Q: An arginine projects from the last strand of the target, a nucleotide-binding universal stress protein of the UspA family from Halobacteria. Around that strand lie helices, loops and hydrophobic side chains.

The target reads: MIDTVVVATDGSASVRRAVDVALDLADRFDAEVHALYVIDESEVEASPEELRQDLHGALEESGQEALDGVRERTDREVVTEVREGRPADEISAYAREIDADVVATGTRGRHGEHRFLLGSVAERVVRSCPVPVLSVRQLA

The starting minibinder reads: QKNLIFAIVWYDEDNGDLFYIYFNPKGKKKITEEEFEEFINSEEIKLFIEFFKDLFGDGDIKVFYFIFD

Predicted starting complex, target first:
Amino acid sequence: MIDTVVVATDGSASVRRAVDVALDLADRFDAEVHALYVIDESEVEASPEELRQDLHGALEESGQEALDGVRERTDREVVTEVREGRPADEISAYAREIDADVVATGTRGRHGEHRFLLGSVAERVVRSCPVPVLSVRQLA
Amino acid sequence: QKNLIFAIVWYDEDNGDLFYIYFNPKGKKKITEEEFEEFINSEEIKLFIEFFKDLFGDGDIKVFYFIFD
Repeated sequence: MIDTVVVATDGSASVRRAVDVALDLADRFDAEVHALYVIDESEVEASPEELRQDLHGALEESGQEALDGVRERTDREVVTEVREGRPADEISAYAREIDADVVATGTRGRHGEHRFLLGSVAERVVRSCPVPVLSVRQLA
Repeated sequence: QKNLIFAIVWYDEDNGDLFYIYFNPKGKKKITEEEFEEFINSEEIKLFIEFFKDLFGDGDIKVFYFIFD
């Protein structure tokens, strides 16, 4: 039985398919939906120190827009959450915290390849996440 | 430590989409034929297979595994 679905979104077009499939899954099983955005600490730390606060604020605003985007795609109630840290670690930790049954996340594949390729975050989530991980990749 | 990851892949040839479901049966480094059959016939796997069939119709389903260091 699937009672709780977590969708990890960065707001990009590449994750949109995973969002839609996660929402369809929730509709099929009448499941609770959690949408999670993770502010990647490595992006903030890579910036000059005097710019980090502004970058963090911009990422937080982008995260709210991404989460709003998930809510707009469904009539189902969506619990939203923003975390900060290493994305794969935070996604896996959140799934444990809420006792999720499945995590949906996007992938970043290399262009033109037909292999089962995952972006670095998705690969790390698959390795560490305690529940099944759903991803979608459009080849063409 | 190596991790054994199973993946079920649904290929929608008409739209060129790949749909993956990954499972990590923690602690296992090798799997017998019987254990593999139990995995692919589990209720959890059946739920996801039925969901993909209902959503995307018939497709080419592959099951395989990865070993990560």

How does it sit?

A: Its second strand pairs with the target's last, while its second helix covers a neighboring hydrophobic patch. Structures here are computed rather than measured, as is every gain, loss or tie in binding. Each mutant alters the binder and is compared with the incumbent, the best design so far.

Q: Binder F51 rests on target V21, D24, L25 and R28, L47 meets target F29, E44 grazes target P132, and F64 has no steady partner. Does E44F/L47F/F51R/F64M sacrifice binding strength?

A: Yes, predicted strength is sacrificed. No reliable pose emerges. Putting arginine on a partly hydrophobic patch beside target R28 may contribute.

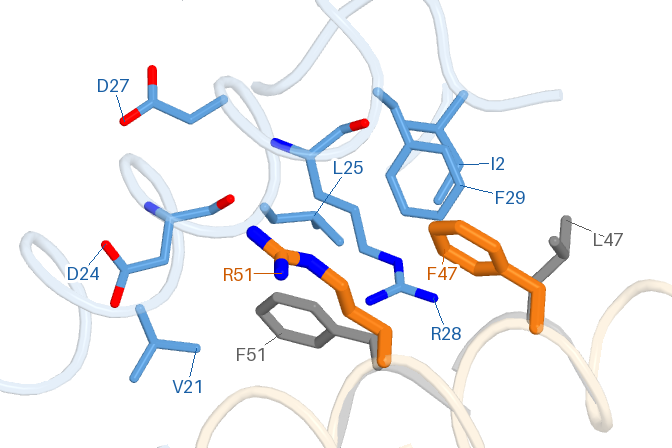
F51R and L47F, overlaid on the earlier pose near target L25, R28 and F29, with old side chains gray, new ones orange and target residues blue. Each close-up shows one of several predicted models, with close polar atoms joined by dashes; the text goes by what most predictions agree on, which may be fewer bonds.

Q: Binder F23 and E44 touch target P132, F48 lies against target I2, V102 and P132, and V9 has no regular contact. Does V9D/F23S/E44D/F48M weaken the interaction?

A: Yes, the modelled interaction weakens. The pose is uncertain, perhaps because the aromatic cover over target P132 is gone.

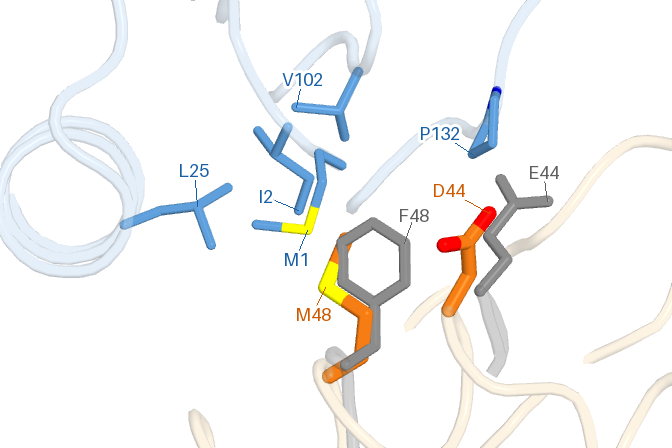
F48M and E44D beside target I2, V102 and P132.

Q: Binder L18 and Y20 make backbone hydrogen bonds to target R137 and S135, and L18 touches target L139. V9 and F64 have no stable partners. What's the binding verdict on V9T/L18E/Y20F/F64S?

A: Indifferent: no real predicted change. Strand pairing survives, E18 forms a salt bridge with target R137, and F20 reaches target L117. Binder D54 stops packing against target R28, so gains and losses may cancel.

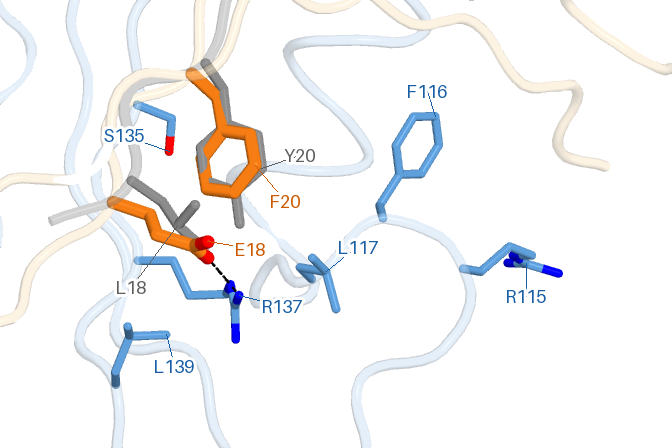
Y20F and L18E near target L117, S135, R137 and L139.

Q: Binder F19 covers target R17, V21 and V136. With F23 on target P132, L47 on target F29 and F64 unengaged, does F19V/F23R/L47E/F64L sacrifice strength?

A: Yes, computed strength falls. No dependable pose remains. New charges facing hydrophobic partners are a plausible cause, though no replacement is isolated.

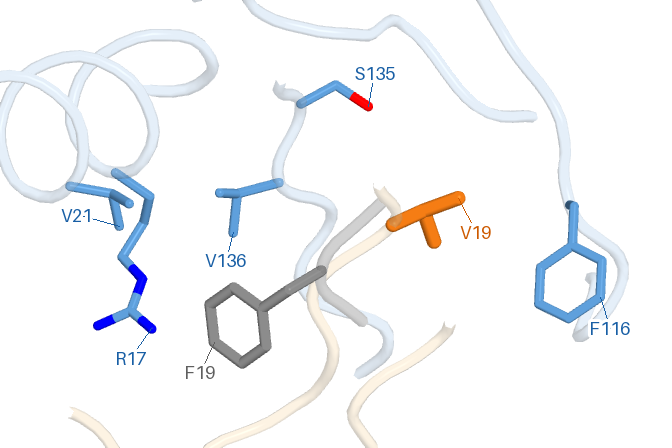
F19V, superimposed on the earlier pose, with target R17, V21 and V136.

Q: Binder D17 forms a salt bridge with target R17, F19 and Y20 lie along the paired strand, and N15 lacks a steady contact. Does N15R/D17E/F19V/Y20F weaken the interaction?

A: No, the predicted interaction tightens, and this mutant becomes the incumbent. E17 keeps the bridge and lies against target R17, V136 and Q138, probably helped by its extra length. R15 touches target R17 despite their like charges, V19 retains only target V136, and F20 keeps its backbone bond. The credit belongs to the set.

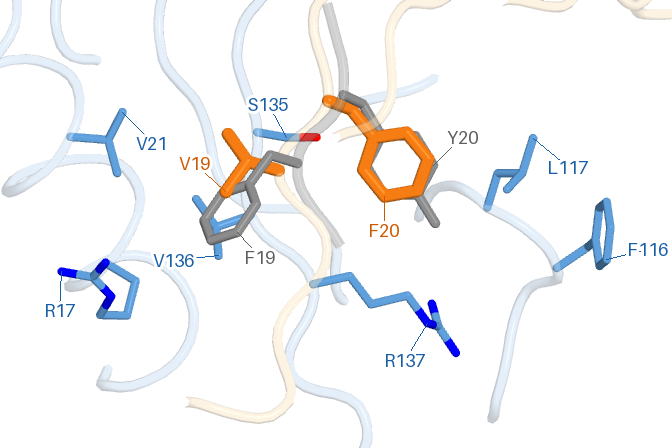
Y20F and F19V near target R17, S135 and V136.

Q: Binder I5 touches target V126, Y11 touches target L139, and F68 spans target E123, V126 and R127. D60 has no lasting contact. What's the verdict on I5V/Y11D/D60K/F68L?

A: Unfavorable: much weaker predicted binding. V5 keeps its partner, but L68 loses target E123 and D11 loses target L139. Aspartate is probably a poor substitute for a ring against leucine.

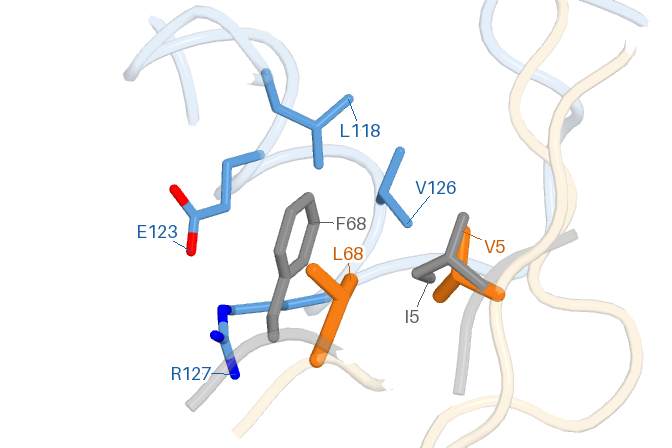
F68L and I5V beside target E123, V126 and R127.

Q: Binder E17 engages target R17, V136 and Q138, while I21 rests on target L134. Does E17D/I21K sacrifice strength?

A: Yes, predicted strength drops sharply. The pose becomes unreliable. The starting design accommodates aspartate at 17, so suspicion falls more on lysine, which brings a charge to a hydrophobic contact.

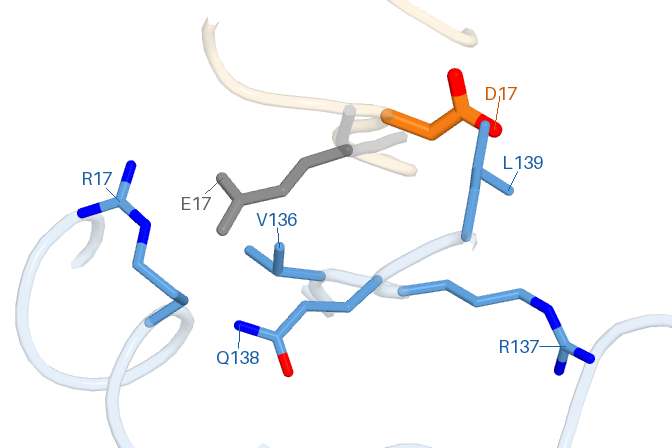
E17D, overlaid on the earlier pose, with target R17, V136 and Q138.

Q: Binder R15 leans on target R17, and F68 on target E123, V126 and R127. Does R15K/F68L weaken the interaction?

A: Yes, the computed interaction weakens greatly. K15 stays beside target R17 and adds a backbone hydrogen bond to target Q138. L68 keeps only target R127, binder I21 leaves target L134, and binder Q1 loses its bond to target R127. Thinner packing may explain the loss.

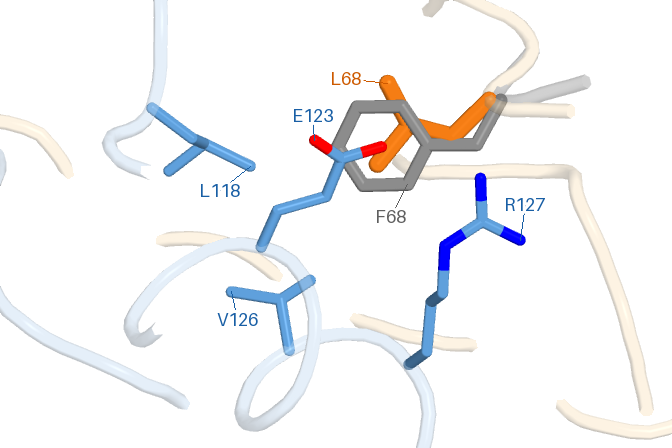
F68L with target E123, V126 and R127.

Q: In the incumbent, binder I21 touches target L134 and F51 touches target L25. What's the verdict on I21M/F51W?

A: Unfavorable: weaker modelled binding. Yet M21 adds target V102 and P132, and W51 spreads across target V21, D24, L25, R28, F29 and L134. Although binder Q1 loses its hydrogen bond, the contacts don't readily explain the decline.

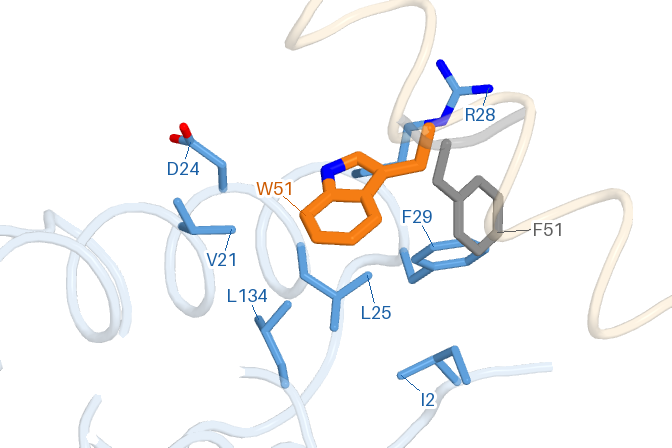
F51W among target V21, D24, L25, R28, F29 and L134.

Q: Binder E44 brushes target P132, and L55 sits against target D24. Does E44M/L55P sacrifice strength?

A: Yes, expected strength is sacrificed. M44 settles onto target P132, but P55 has no steady partner, and binder Q1 and N24 lose hydrogen bonds to target R127 and V126 respectively. Proline lacks a backbone amide hydrogen and may disturb the binder's helix.

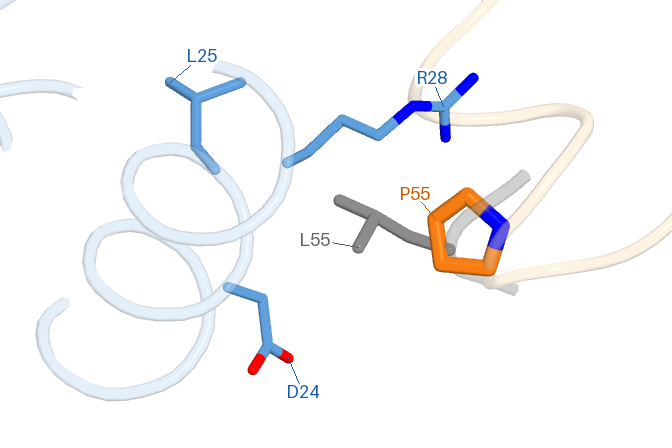
L55P near target D24, L25 and R28.

Q: Binder L18 meets target R137 and L139, F23 meets target P132, D54 skims target R28, and L47 now has no steady contact. Does L18Y/F23A/L47Y/D54L weaken the interaction?

A: Yes, the predicted interaction is far weaker. No trustworthy pose appears, as with the earlier replacements of F23. Its ring may matter, though it never changes alone.

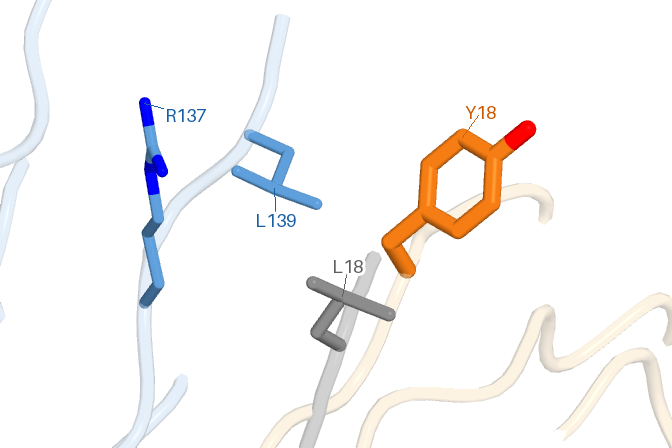
L18Y beside target R137 and L139.

Q: Binder N24 hydrogen-bonds to the backbone of target V126 and R127, while E44 only grazes target P132. What's the verdict on N24L/E44W?

A: Unfavorable: much weaker computed binding. The placement is uncertain. Leucine's side chain cannot make those bonds and tryptophan may crowd the interface, but their effects are inseparable here.

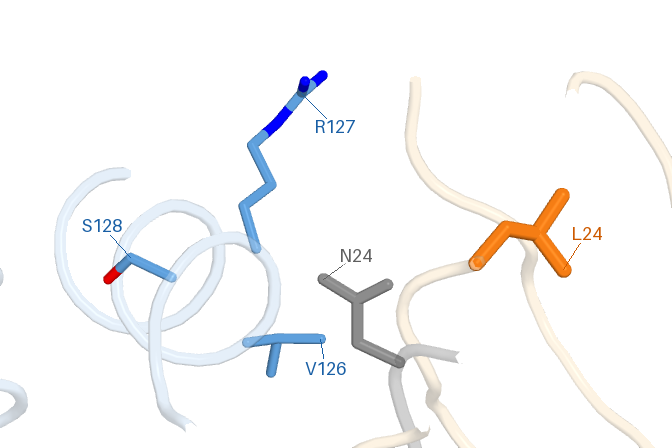
N24L, superimposed on the earlier pose, near target V126 and R127.

Q: Binder N24 has those same backbone partners, F68 covers target E123, V126 and R127, and F39 and F66 make no regular contact. Does N24P/F39K/F66Y/F68L sacrifice strength?

A: Yes, predicted strength falls steeply. P24 finds target P130 and V131, but L68 scarcely reaches target R127, and binder Q1 and D69 lose their bonds to it. K39 and Y66 have no stable partners, though lysine could unsettle the binder's own fold.

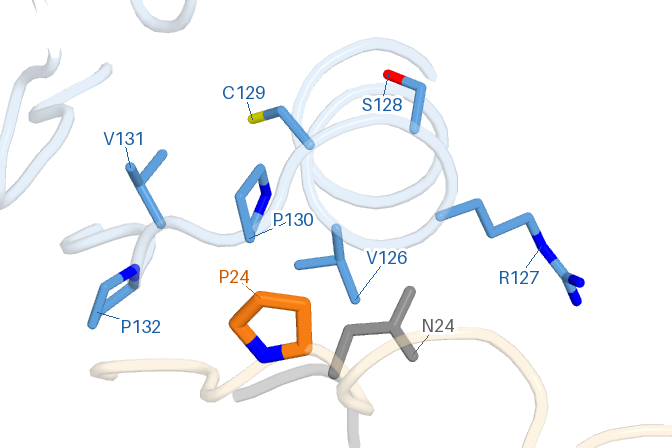
N24P near target V126, R127, P130 and V131.

Q: Binder Y11 lies against target L139, and F64 has no steady partner. Does Y11L/F64W weaken the interaction?

A: Yes, the modelled interaction weakens greatly. There is no convincing pose. Together with the Y11D mutant, this suggests that tyrosine's broad ring suits target L139, although W64 could also strain the binder.

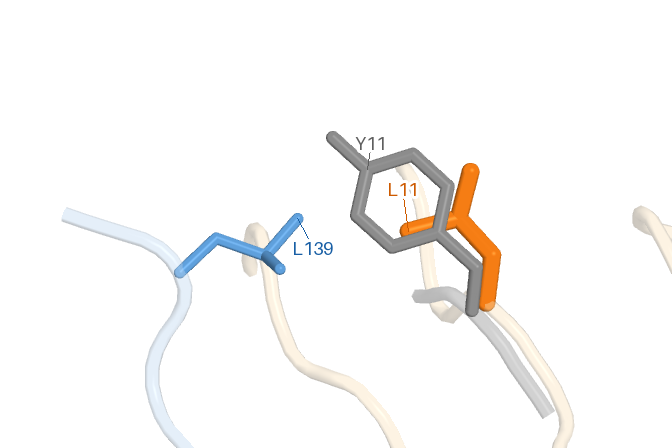
Y11L beside target L139.

Q: On the binder's helix, F51 touches target L25, L55 touches target D24, D54 brushes target R28, and L47 is unengaged. What's the verdict on L47V/F51Y/D54E/L55F?

A: Unfavorable: weaker predicted binding. Y51 hydrogen-bonds to target D24 and the backbone of target V21, E54 bridges to target R28, V47 meets target F29, and F55 adds target V21. However, binder R15 stops packing against target R17, and binder N24 loses its bond to target V126. Local gains may come at the expense of fit elsewhere.

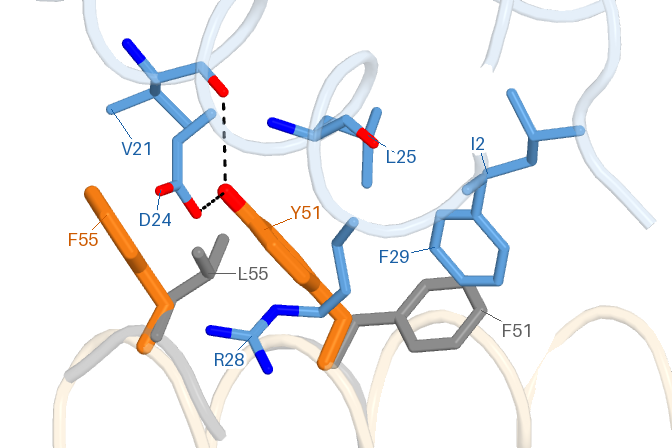
F51Y and L55F near target V21, D24, L25 and R28.

Q: Binder L18 pairs with the backbone of target R137 and touches target L139, while N24 bonds to target V126 and R127. Does L18E/N24P sacrifice strength?

A: No, predicted strength improves greatly, making this the incumbent. E18 keeps the old contacts while lying along target R137 and forming a salt bridge with it. P24 nestles against target P130, V131 and P132, and binder P25 reaches target R127. Charge pairing and a stiffer, well-packed loop probably outweigh the lost hydrogen bonds. Each replacement appears earlier in a mutant with no gain, so context evidently matters.

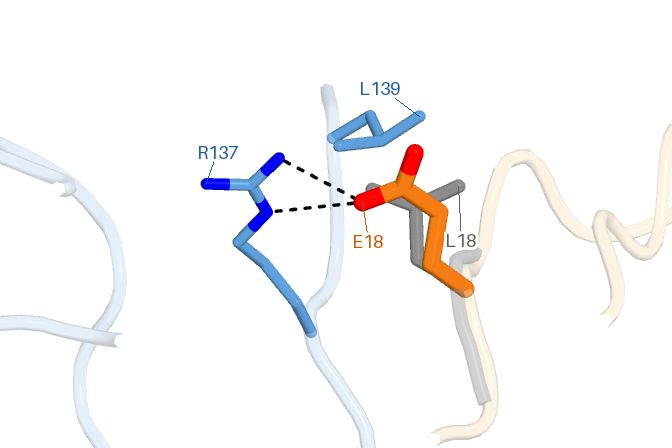
L18E with target R137 and L139.

Q: Binder Y22 touches target V126 and pairs with the backbone of target V133, while I8 has no steady contact. Does I8F/Y22H weaken the interaction?

A: Yes, the computed interaction is far weaker. H22 keeps those contacts and adds target L118, and F8 gains no partner. The contacts don't explain the loss, though F8 might crowd the binder's fold.

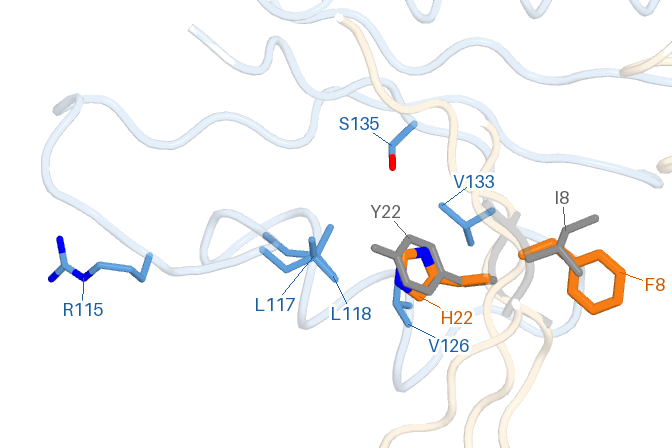
Y22H and I8F near target L118, V126 and V133.

Q: With binder Y22 on target V126 and V133, and F68 now on target R127 alone, what's the verdict on Y22H/F68L?

A: Indifferent: no real predicted change, so the incumbent stays. H22 keeps its contacts, touches target L117 and hydrogen-bonds to the backbone of target F116. L68 retains target R127. This points toward I8F in the previous loss and shows that F68L is tolerable in this setting.

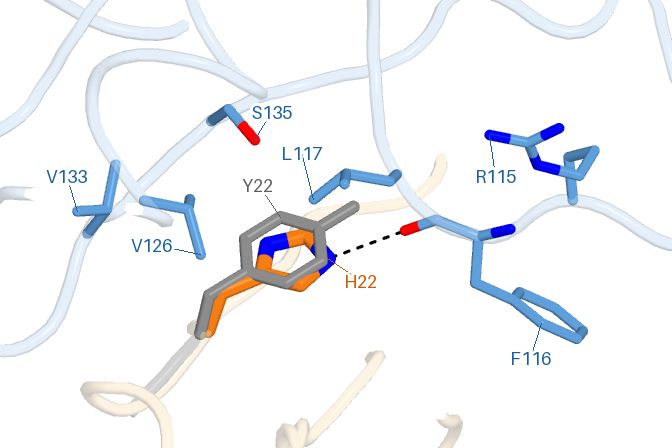
Y22H beside target F116, L117, V126 and V133.

Q: Which design is best overall?

A: The one carrying N15R/D17E/F19V/Y20F and then L18E/N24P. It is predicted to bind far better than the start, with a confidently modelled interface.

Its sequence is: QKNLIFAIVWYDEDRGEEVFIYFPPKGKKKITEEEFEEFINSEEIKLFIEFFKDLFGDGDIKVFYFIFD

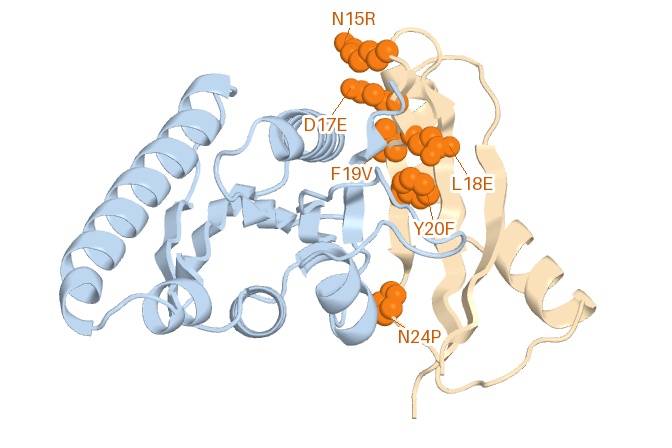
The final complex, with the target pale blue, the binder pale orange and side chains that differ from the start as orange spheres.

Q: What does this target want from a binder?

A: The predictions favor a strand whose backbone pairs with target V133, S135, R137 and L139. Along it, they favor glutamates at binder 17 and 18 facing target R17 and R137, and hydrophobic side chains at 19, 20 and 21 against target V136, L117 and L134. Position 22 accepts tyrosine or histidine by target V126. Binder F23 and P24 cover the proline-rich target loop from P130 to P132, and Y11 covers target L139.

On the binder's helix, the predictions favor keeping F48 over target I2, V102 and P132, with F51 and L55 against the target helix spanning V21 to R28, and D54 pairing with target R28.

They disfavor mutants that put charges on hydrophobic contacts, remove the rings at binder 11 or 23, enlarge F51 or place proline in that helix. Because replacements come in groups, these preferences are inferences, and added contacts alone do not ensure stronger predicted binding.